A surface crowded with both acidic and basic side chains is awkward to bind, because every charge that an antibody covers loses water and needs a partner in return. The site on this bacterial carrier domain-containing protein posed that problem, with helices and loops that mixed glutamates and lysines with only a little nonpolar surface.

Target sequence: MNKKKFLNEIEEIIEVDAETLSGDELLEDLEDWDSLAVMGFIAMVDRQFSMTLDAEKIGQCKSVNDLCGLLGDKVSK

Starting antibody Fv: VH: QVQLQESGAEVMKPGASVKISCKATGYDIKSRKMEWMKQRPGGGLEYIGEINPKKGTTYYNEKFKGKATFTADTSSNTAYMQLSSLTSEDSAVYYCARSLSSEYYWGQGTTLTVSS VL: DIELTQSPATLSVTPGDSVSLSCRASQSVYRYLHWYQQKSHEPPRLLIKYASELASGIPSRFSGSGSGTDFTLSINSVETEDFGMYFCGQIFDDPDTFGGGTKLEIK

Modelled complex:
């Protein structure tokens, strides 16, 4: 999956307009990145990639690019 | 109450150009990408590409580069697709669609017939 | 481009029959595979999203299974309103692509 498509999954979770995210954003600066969004992200990744992410690993992420990095090579640069 | 209303059926000669409109009601087109699809008689769907009406950015399937051009007028809440240098291969039904988490709101379709 | 191959091309059944439609991808799309129904002169209607999640308002007689490259749409006890075309589509990678369709028709 290319990065643009993956960022769009995150944009839909936090309910922002398409192509709002570049990946460089700090998660602490995203008002809608809350515990519900984290749970939505975990559910999306499990449903769509059959990967189980834990909330602690997600909590260690600082930027949106760090979230992309959790997927490894399933998301292209 | 989201609705996408496409322009009416077109009959065109080879070599002409056509512009299909897609007027949205029930939402602001700046909030979502608008996608365009082609369906030939008896055939499956082909993704032509998409426009982000807020930013004006576009993506075209390589197969349709040079054939299709997307624009949007956010003041009239309307997206457009222009098809150039028409041939009989362009005869199809064309749909606009708004994507939202894999749920698509589709226009009613515009039938294009290209004949000599 | 990721190719989606649907089989069979046509499936003739009597109302009340249960059926399965196949979609095969040329490479893994994980669960980014959707199923659509299309009746004559109508736009497609989403039935199943992400391989197995029933779309809003769709009857429970529809179900989807599979992941990766092999996907199945099942209809338990076909009703008369179910006759029409069925397409699979993938949104895993650009460009989005669709299968050629399966026609479900009355026997």
């Amino acid at each position: 999956m290319n990065k643009k498509k993956f960022l769009n999954e995150i944009e839909e979770i936090i309910e922002v307009d398409a192509e709002t995210l570049s990946g460089d954003e700090l998660l602490e600066d995203l008002e809608d990145w809350d515990s519900l969004a984290v749970m939505g992200f975990i559910a999306m990744v499990d449903r769509q990639f059959s990967m189980t992410l834990d909330a602690e690993k997600i909590g260690q992420c600082k930027s949106v690019n760090d979230l992309c990095g959790l997927l490894g090579d399933k998301v292209s640069k | 109450q989201v609705q996408l209303q496409e322009s009416g059926a077109e009959v065109m000669k080879p070599g002409a150009s056509v512009k299909i409109s897609c007027k949205a009601t029930g939402y602001d087109i700046k909030s979502r990408k608008m996608e365009w699809m082609k369906q030939r008689p008896g055939g499956g769907l082909e993704y032509i590409g998409e426009i982000n009406p807020k930013k004006g950015t576009t993506y075209y399937n390589e197969k349709f580069k040079g054939k299709a051009t997307f624009t949007a007028d956010t003041s009239s809440n309307t997206a457009y697709m222009q098809l150039s240098s028409l041939t009989s291969e362009d005869s199809a039904v064309y749909y606009c669609a708004r994507s939202l988490s894999s749920e698509y709101y589709w226009g009613q379709g515009t039938t294009l017939t290209v004949s000599s | 481009d990721i190719e989606l191959t649907q089989s069979p091309a046509t499936l003739s059944v009597t109302p009340g029959d249960s059926v399965s439609l196949s979609c095969r991808a040329s490479q893994s799309v994980y669960r980014y595979l959707h199923w659509y129904q299309q009746k004559s002169h109508e736009p497609p209607r989403l039935l199943i999203k992400y391989a197995s999640e029933l779309a809003s308002g769709i009857p429970s007689r529809f179900s989807g299974s599979g992941s990766g490259t092999d996907f199945t749409l099942s209809i338990n006890s076909v009703e008369t309103e179910d006759f029409g075309m069925y397409f699979c589509g993938q949104i895993f990678d650009d460009p989005d692509t669709f299968g050629g369709g399966t026609k479900l028709e009355i026997k």

All structures and binding effects described here were computed, and none was measured. Residues are numbered sequentially along each chain rather than by an antibody scheme. Binder residues are marked VH or VL, and the rest belong to the target. Each variant was made from, and compared with, the best design so far, called the reference.

The first variant combined VH Y59F in CDR-H2 with VL D94N in CDR-L3. Neither original residue had assignable contacts, because the starting design could not be placed reliably on the target. The variant ranked worse and was dropped. Its position was also uncertain, so the structures did not explain the cost of removing a hydroxyl and a negative charge.

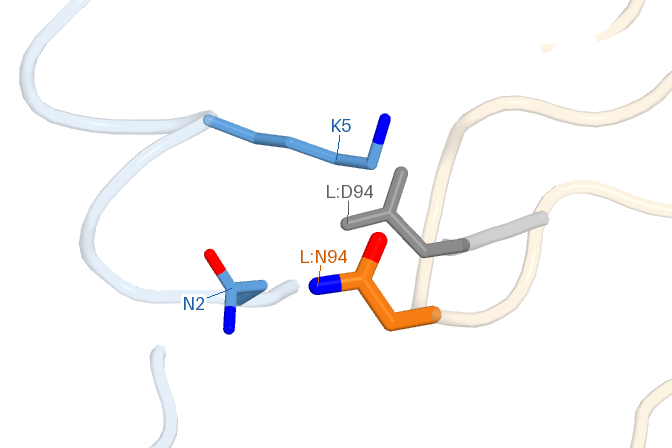
VL D94N is shown near target N2 and K5, with the old side chain in gray, the new one in orange and target residues in blue. These views use one predicted model apiece and draw its polar contacts as dashes; only those that persist from model to model count as bonds in the text.

VL I91V shortened a CDR-L3 side chain, likewise without defined contacts, by one carbon. This substitution was predicted to improve binding and became the reference. The antibody now took a definite position, in which the VL V91 backbone hydrogen-bonded to target K5. Since that contact used the main chain, the smaller side chain may have helped indirectly, by letting the loop settle.

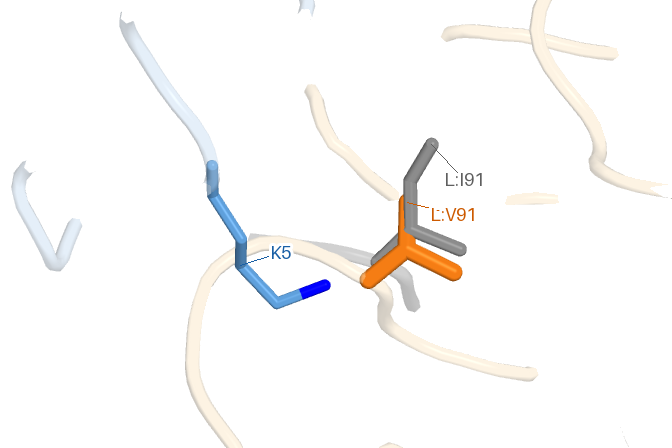
VL I91V is shown beside target K5.

VL R31T and VL Y32K changed neighbors in CDR-L1. VL R31 had hydrogen-bonded to the backbones of target R47 and Q48 and rested against Q48, while VL Y32 had lain against M1, E9, Q48 and F49 and hydrogen-bonded to E9. The pair was inferior by the score. No dependable binding geometry remained, perhaps because both sets of contacts were disturbed at once.

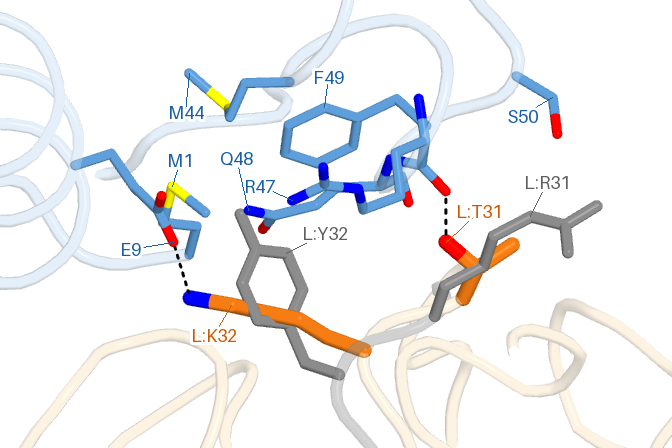
VL R31T and VL Y32K are shown with target residues including M1, E9, R47, Q48 and F49.

VH K55E reversed the charge of a CDR-H2 lysine that had leaned on target E19 and hydrogen-bonded to its backbone. The calculation disfavored the change. The new contacts could not be established, but repulsion between the introduced glutamate and E19 was a plausible cause.

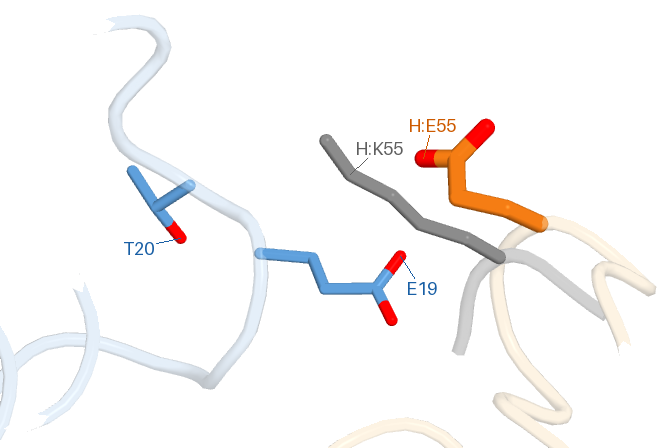
VH K55E is shown near target E19 and T20.

VL Y30Q was paired with VL R31S. The tyrosine had packed against target F49 and K74, and the arginine had held the backbone at R47 and Q48. This variant ranked far worse, and the model could no longer place it with confidence. Smaller polar residues probably could not replace the aromatic surface and the long hydrogen-bond donor, although their separate costs were unknown.

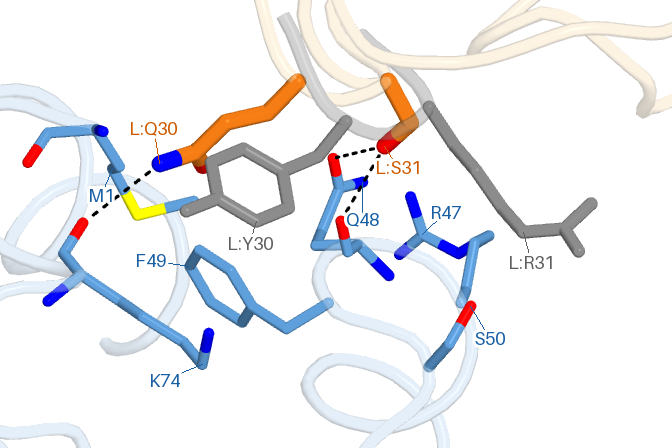
VL Y30Q and VL R31S are shown with target residues including R47, Q48, F49 and K74.

VL Y32K was next combined with VL D94L. VL Y32 had covered the patch formed by target M1, E9, Q48 and F49, and VL D94 had made a hydrogen bond to N2 and a salt bridge with K5. By the model, the variant was less likely to bind. Its contacts were unresolved. Leucine could supply neither of the aspartate's polar interactions, but loss of the tyrosine ring may also have mattered.

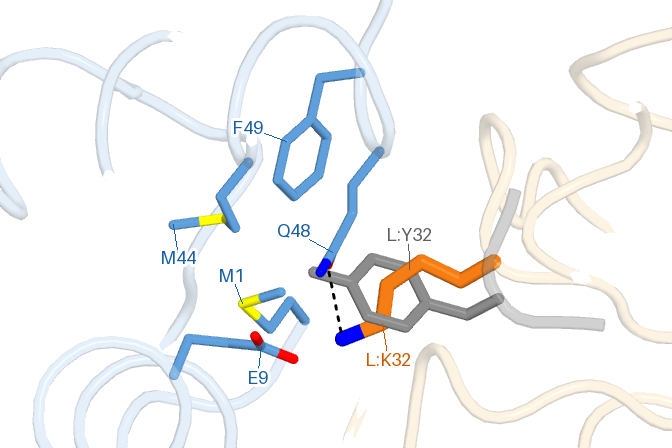
VL Y32K is shown with target M1, E9, M44, Q48 and F49.

VL R31Y replaced only the arginine that had engaged target R47 and Q48. It was predicted to impair binding greatly, and the reference stayed as it was. Although the variant had no reliable placement, this single change showed that the position mattered in its own right. A rigid, neutral ring presumably could not reproduce the flexible reach of arginine toward the target backbone.

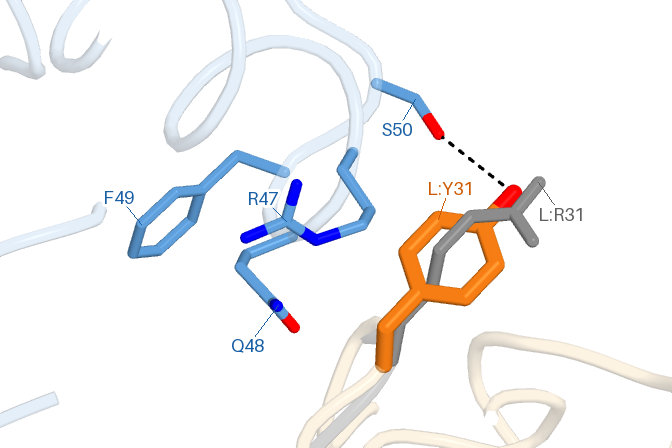
VL R31Y is shown beside target R47, Q48, F49 and S50.

VH N52H altered a CDR-H2 asparagine that had touched and hydrogen-bonded to target E19. The variant ranked about the same and was not kept. Histidine preserved both interactions. Elsewhere, VH K54 gained a hydrogen bond to T20 and VH S101 a backbone hydrogen bond to E12, while VH K33 lost its packing and salt bridge with E19 and lay near K5 instead of K4. These gains and losses may have canceled.

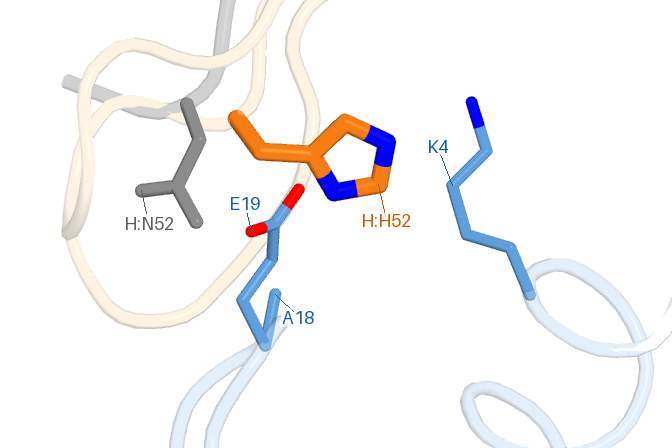
VH N52H is shown with target K4, A18 and E19.

VH S101P in CDR-H3 accompanied VL D94E. The serine had sat against target E12 and hydrogen-bonded to it, and the aspartate had engaged N2 and K5. The combination was disfavored by the calculation and yielded no trustworthy arrangement. Proline might have constrained the loop, or the longer glutamate might have misplaced its charge, but the two effects could not be separated.

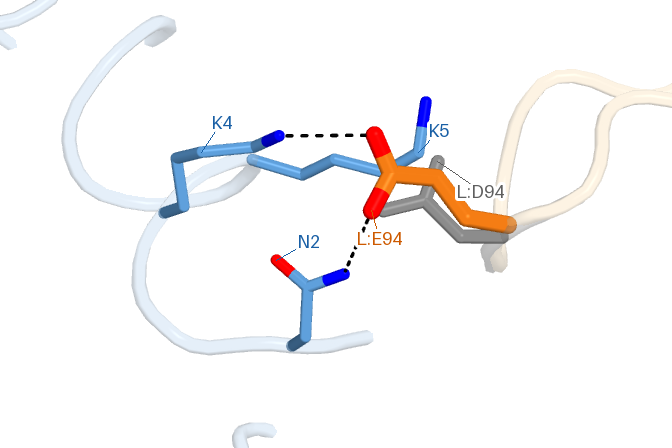
VL D94E is shown near target N2, K4 and K5.

VH K33Y in CDR-H1 and VL D96N in CDR-L3 each removed a charge. VH K33 had contacted target A18 and formed a salt bridge with E19, while lying close to the like charge of K4. VL D96 had formed a salt bridge with K5. The variant was superior by the score, and both substitutions were carried forward. VH Y33 packed against K4, A18 and E19 and hydrogen-bonded to E19, and VL N96 held K5 through a hydrogen bond. Relief of repulsion and broader packing probably outweighed the lost salt bridges, though neither substitution was tested alone.

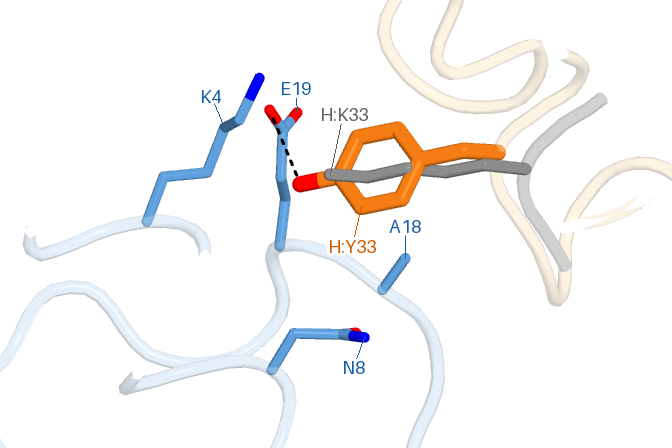
VH K33Y is shown with target K4, N8, A18 and E19.

VH K55S and VL N96S put serine in place of the lysine that had reached the target E19 backbone and the asparagine that had hydrogen-bonded to K5. The model judged this variant far less likely to bind and gave it no settled position. Serine may have been too short to maintain one or both contacts.

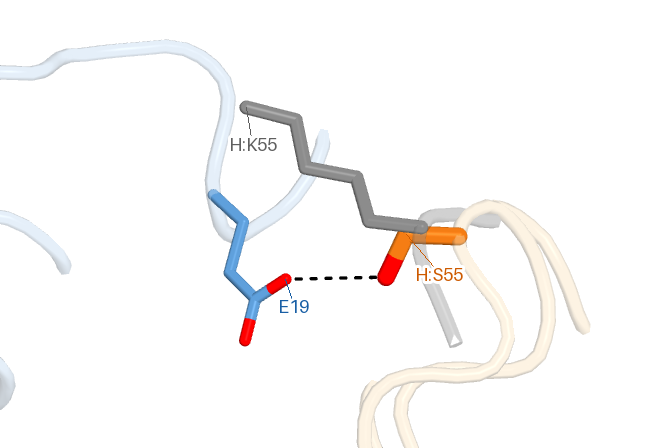
VH K55S is shown beside target E19.

VH L100Y and VH S101H introduced adjacent rings into CDR-H3. The leucine had made no consistent target contact, whereas the serine had hydrogen-bonded to target E12. The pair ranked better and became the reference. Both rings lay against E12, and VH H101 made a backbone hydrogen bond to it, although VH R32 lost its salt bridge with that residue. Fuller coverage of the glutamate seemed the likely benefit of the two together.

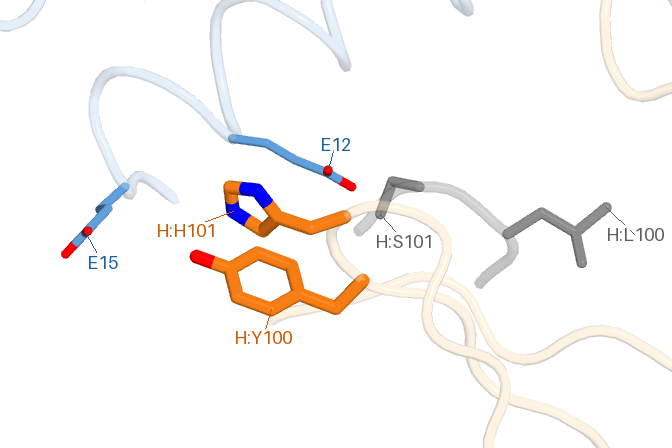
VH L100Y and VH S101H are shown near target E12 and E15, with the old binder laid onto the new pose.

VL Y32R exchanged the tyrosine that had packed against target M1, E9, Q48 and F49 and hydrogen-bonded to E9. The calculation favored this substitution, and it was retained. Arginine kept the packing with M1, Q48 and F49, formed a salt bridge with E9 and hydrogen-bonded to Q48, despite approaching the positive K5. VL R31 also came to rest against R47. The flat guanidinium group may have combined ring-like packing with charge pairing in a way that lysine could not, although both lysine variants had carried a second substitution.

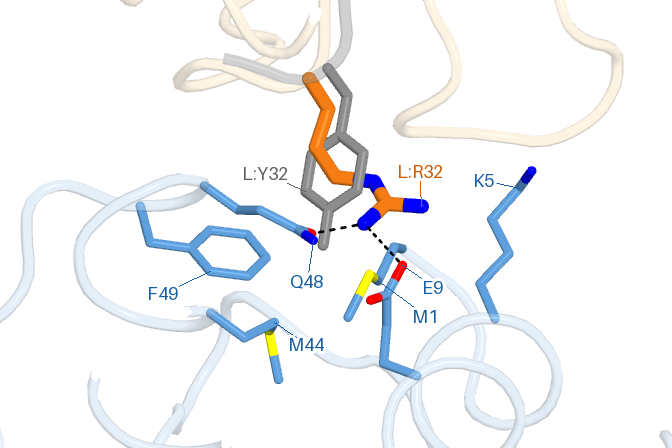
VL Y32R is shown with target M1, K5, E9, M44, Q48 and F49.

VH Y59S was combined with VL R32T. The tyrosine had only grazed target K4, while the arginine had engaged M1, E9, Q48 and F49. The result was inferior by the score. VH S59 still brushed K4, but VL T32 kept only a hydrogen bond to Q48, and VL Y50 lost its own bond to that residue. New contacts from VH R32 and VH Y100 to E15, and from VH K54 to D17, apparently did not compensate. The lost packing and salt bridge suggested VL R32T as the cause, without isolating it.

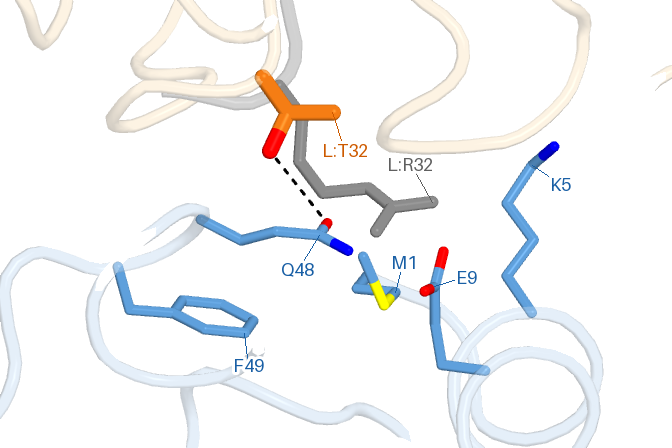
VL R32T is shown with target M1, K5, E9, Q48 and F49.

VL E53D shortened a CDR-L2 acid that had formed a salt bridge with target R47. Predicted binding was essentially unchanged, and the reference kept its glutamate. Aspartate maintained the salt bridge and also packed against R47, suggesting that this flexible partner accommodated either length.

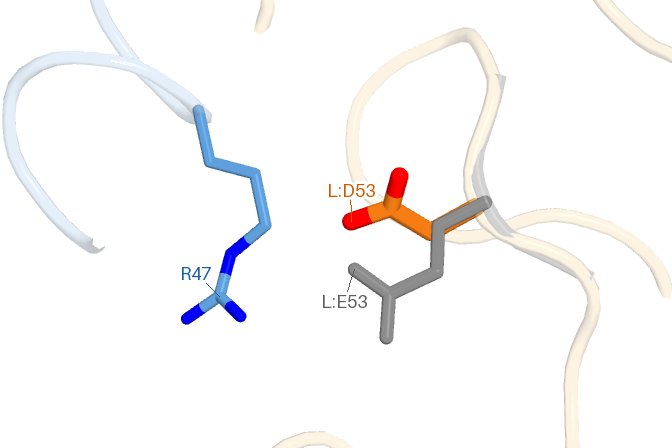
VL E53D is shown beside target R47.

VH T57G removed a CDR-H2 side chain at a position that had hydrogen-bonded to target E19. The variant was about level with the reference by the score and was not adopted. Glycine made no lasting contact, and VH N52 lost its hydrogen bond to the A18 backbone. The contacts did not explain why these losses were tolerated.

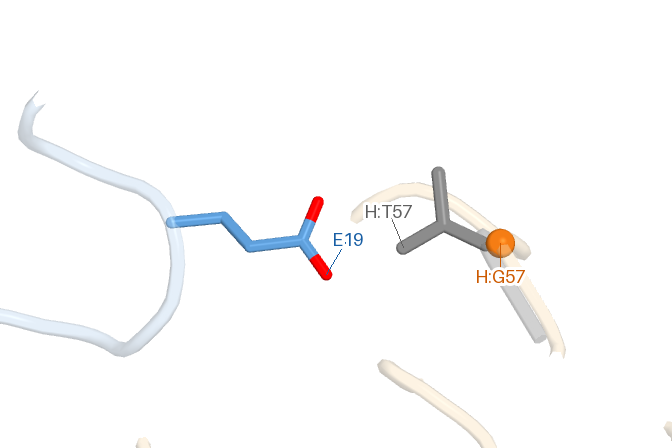
VH T57G is shown beside target E19.

The best design overall carried VH K33Y, VH L100Y and VH S101H together with VL Y32R, VL I91V and VL D96N. It ranked far better than the starting design, and its interface was predicted with confidence.

Final antibody Fv: VH: QVQLQESGAEVMKPGASVKISCKATGYDIKSRYMEWMKQRPGGGLEYIGEINPKKGTTYYNEKFKGKATFTADTSSNTAYMQLSSLTSEDSAVYYCARSYHSEYYWGQGTTLTVSS VL: DIELTQSPATLSVTPGDSVSLSCRASQSVYRRLHWYQQKSHEPPRLLIKYASELASGIPSRFSGSGSGTDFTLSINSVETEDFGMYFCGQVFDDPNTFGGGTKLEIK

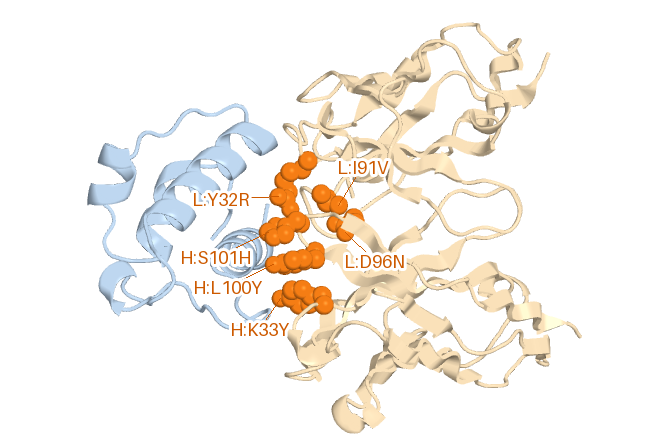
The whole final complex is shown with the target in pale blue, the binder in pale orange and the side chains that differ from the start as orange spheres.

Taken together, the predictions favored side chains that both packed against this target and met its polar groups. In CDR-L1, that meant an aromatic VL Y30 against F49 and K74, arginine at VL 31 along R47 and Q48, and arginine at VL 32 spanning M1, E9, Q48 and F49. Nearby, VL Y50 met R47 and Q48, and either acid served at VL 53. In CDR-L3, valine was preferred to isoleucine at VL 91, VL F92 covered M1 and F49, and VL D94 and VL N96 supplied polar partners for K5.

On the heavy chain, the favored design placed a neutral aromatic at VH 33 between K4 and E19, lysines at VH 54 and VH 55 toward D17 and E19, a hydrogen-bonding residue at VH 52, and rings at VH 100 and VH 101 over E12. The side chain at VH 57 appeared dispensable. The predictions argued most directly against tyrosine at VL 31 and an acid at VH 55. Less certainly, because the evidence came from paired substitutions, they also disfavored replacing VL Y30 or VL D94, putting lysine at VL 32 or proline at VH 101, and cutting VL 31, VL 32, VL 96 or VH 55 down to a small hydroxyl-bearing side chain.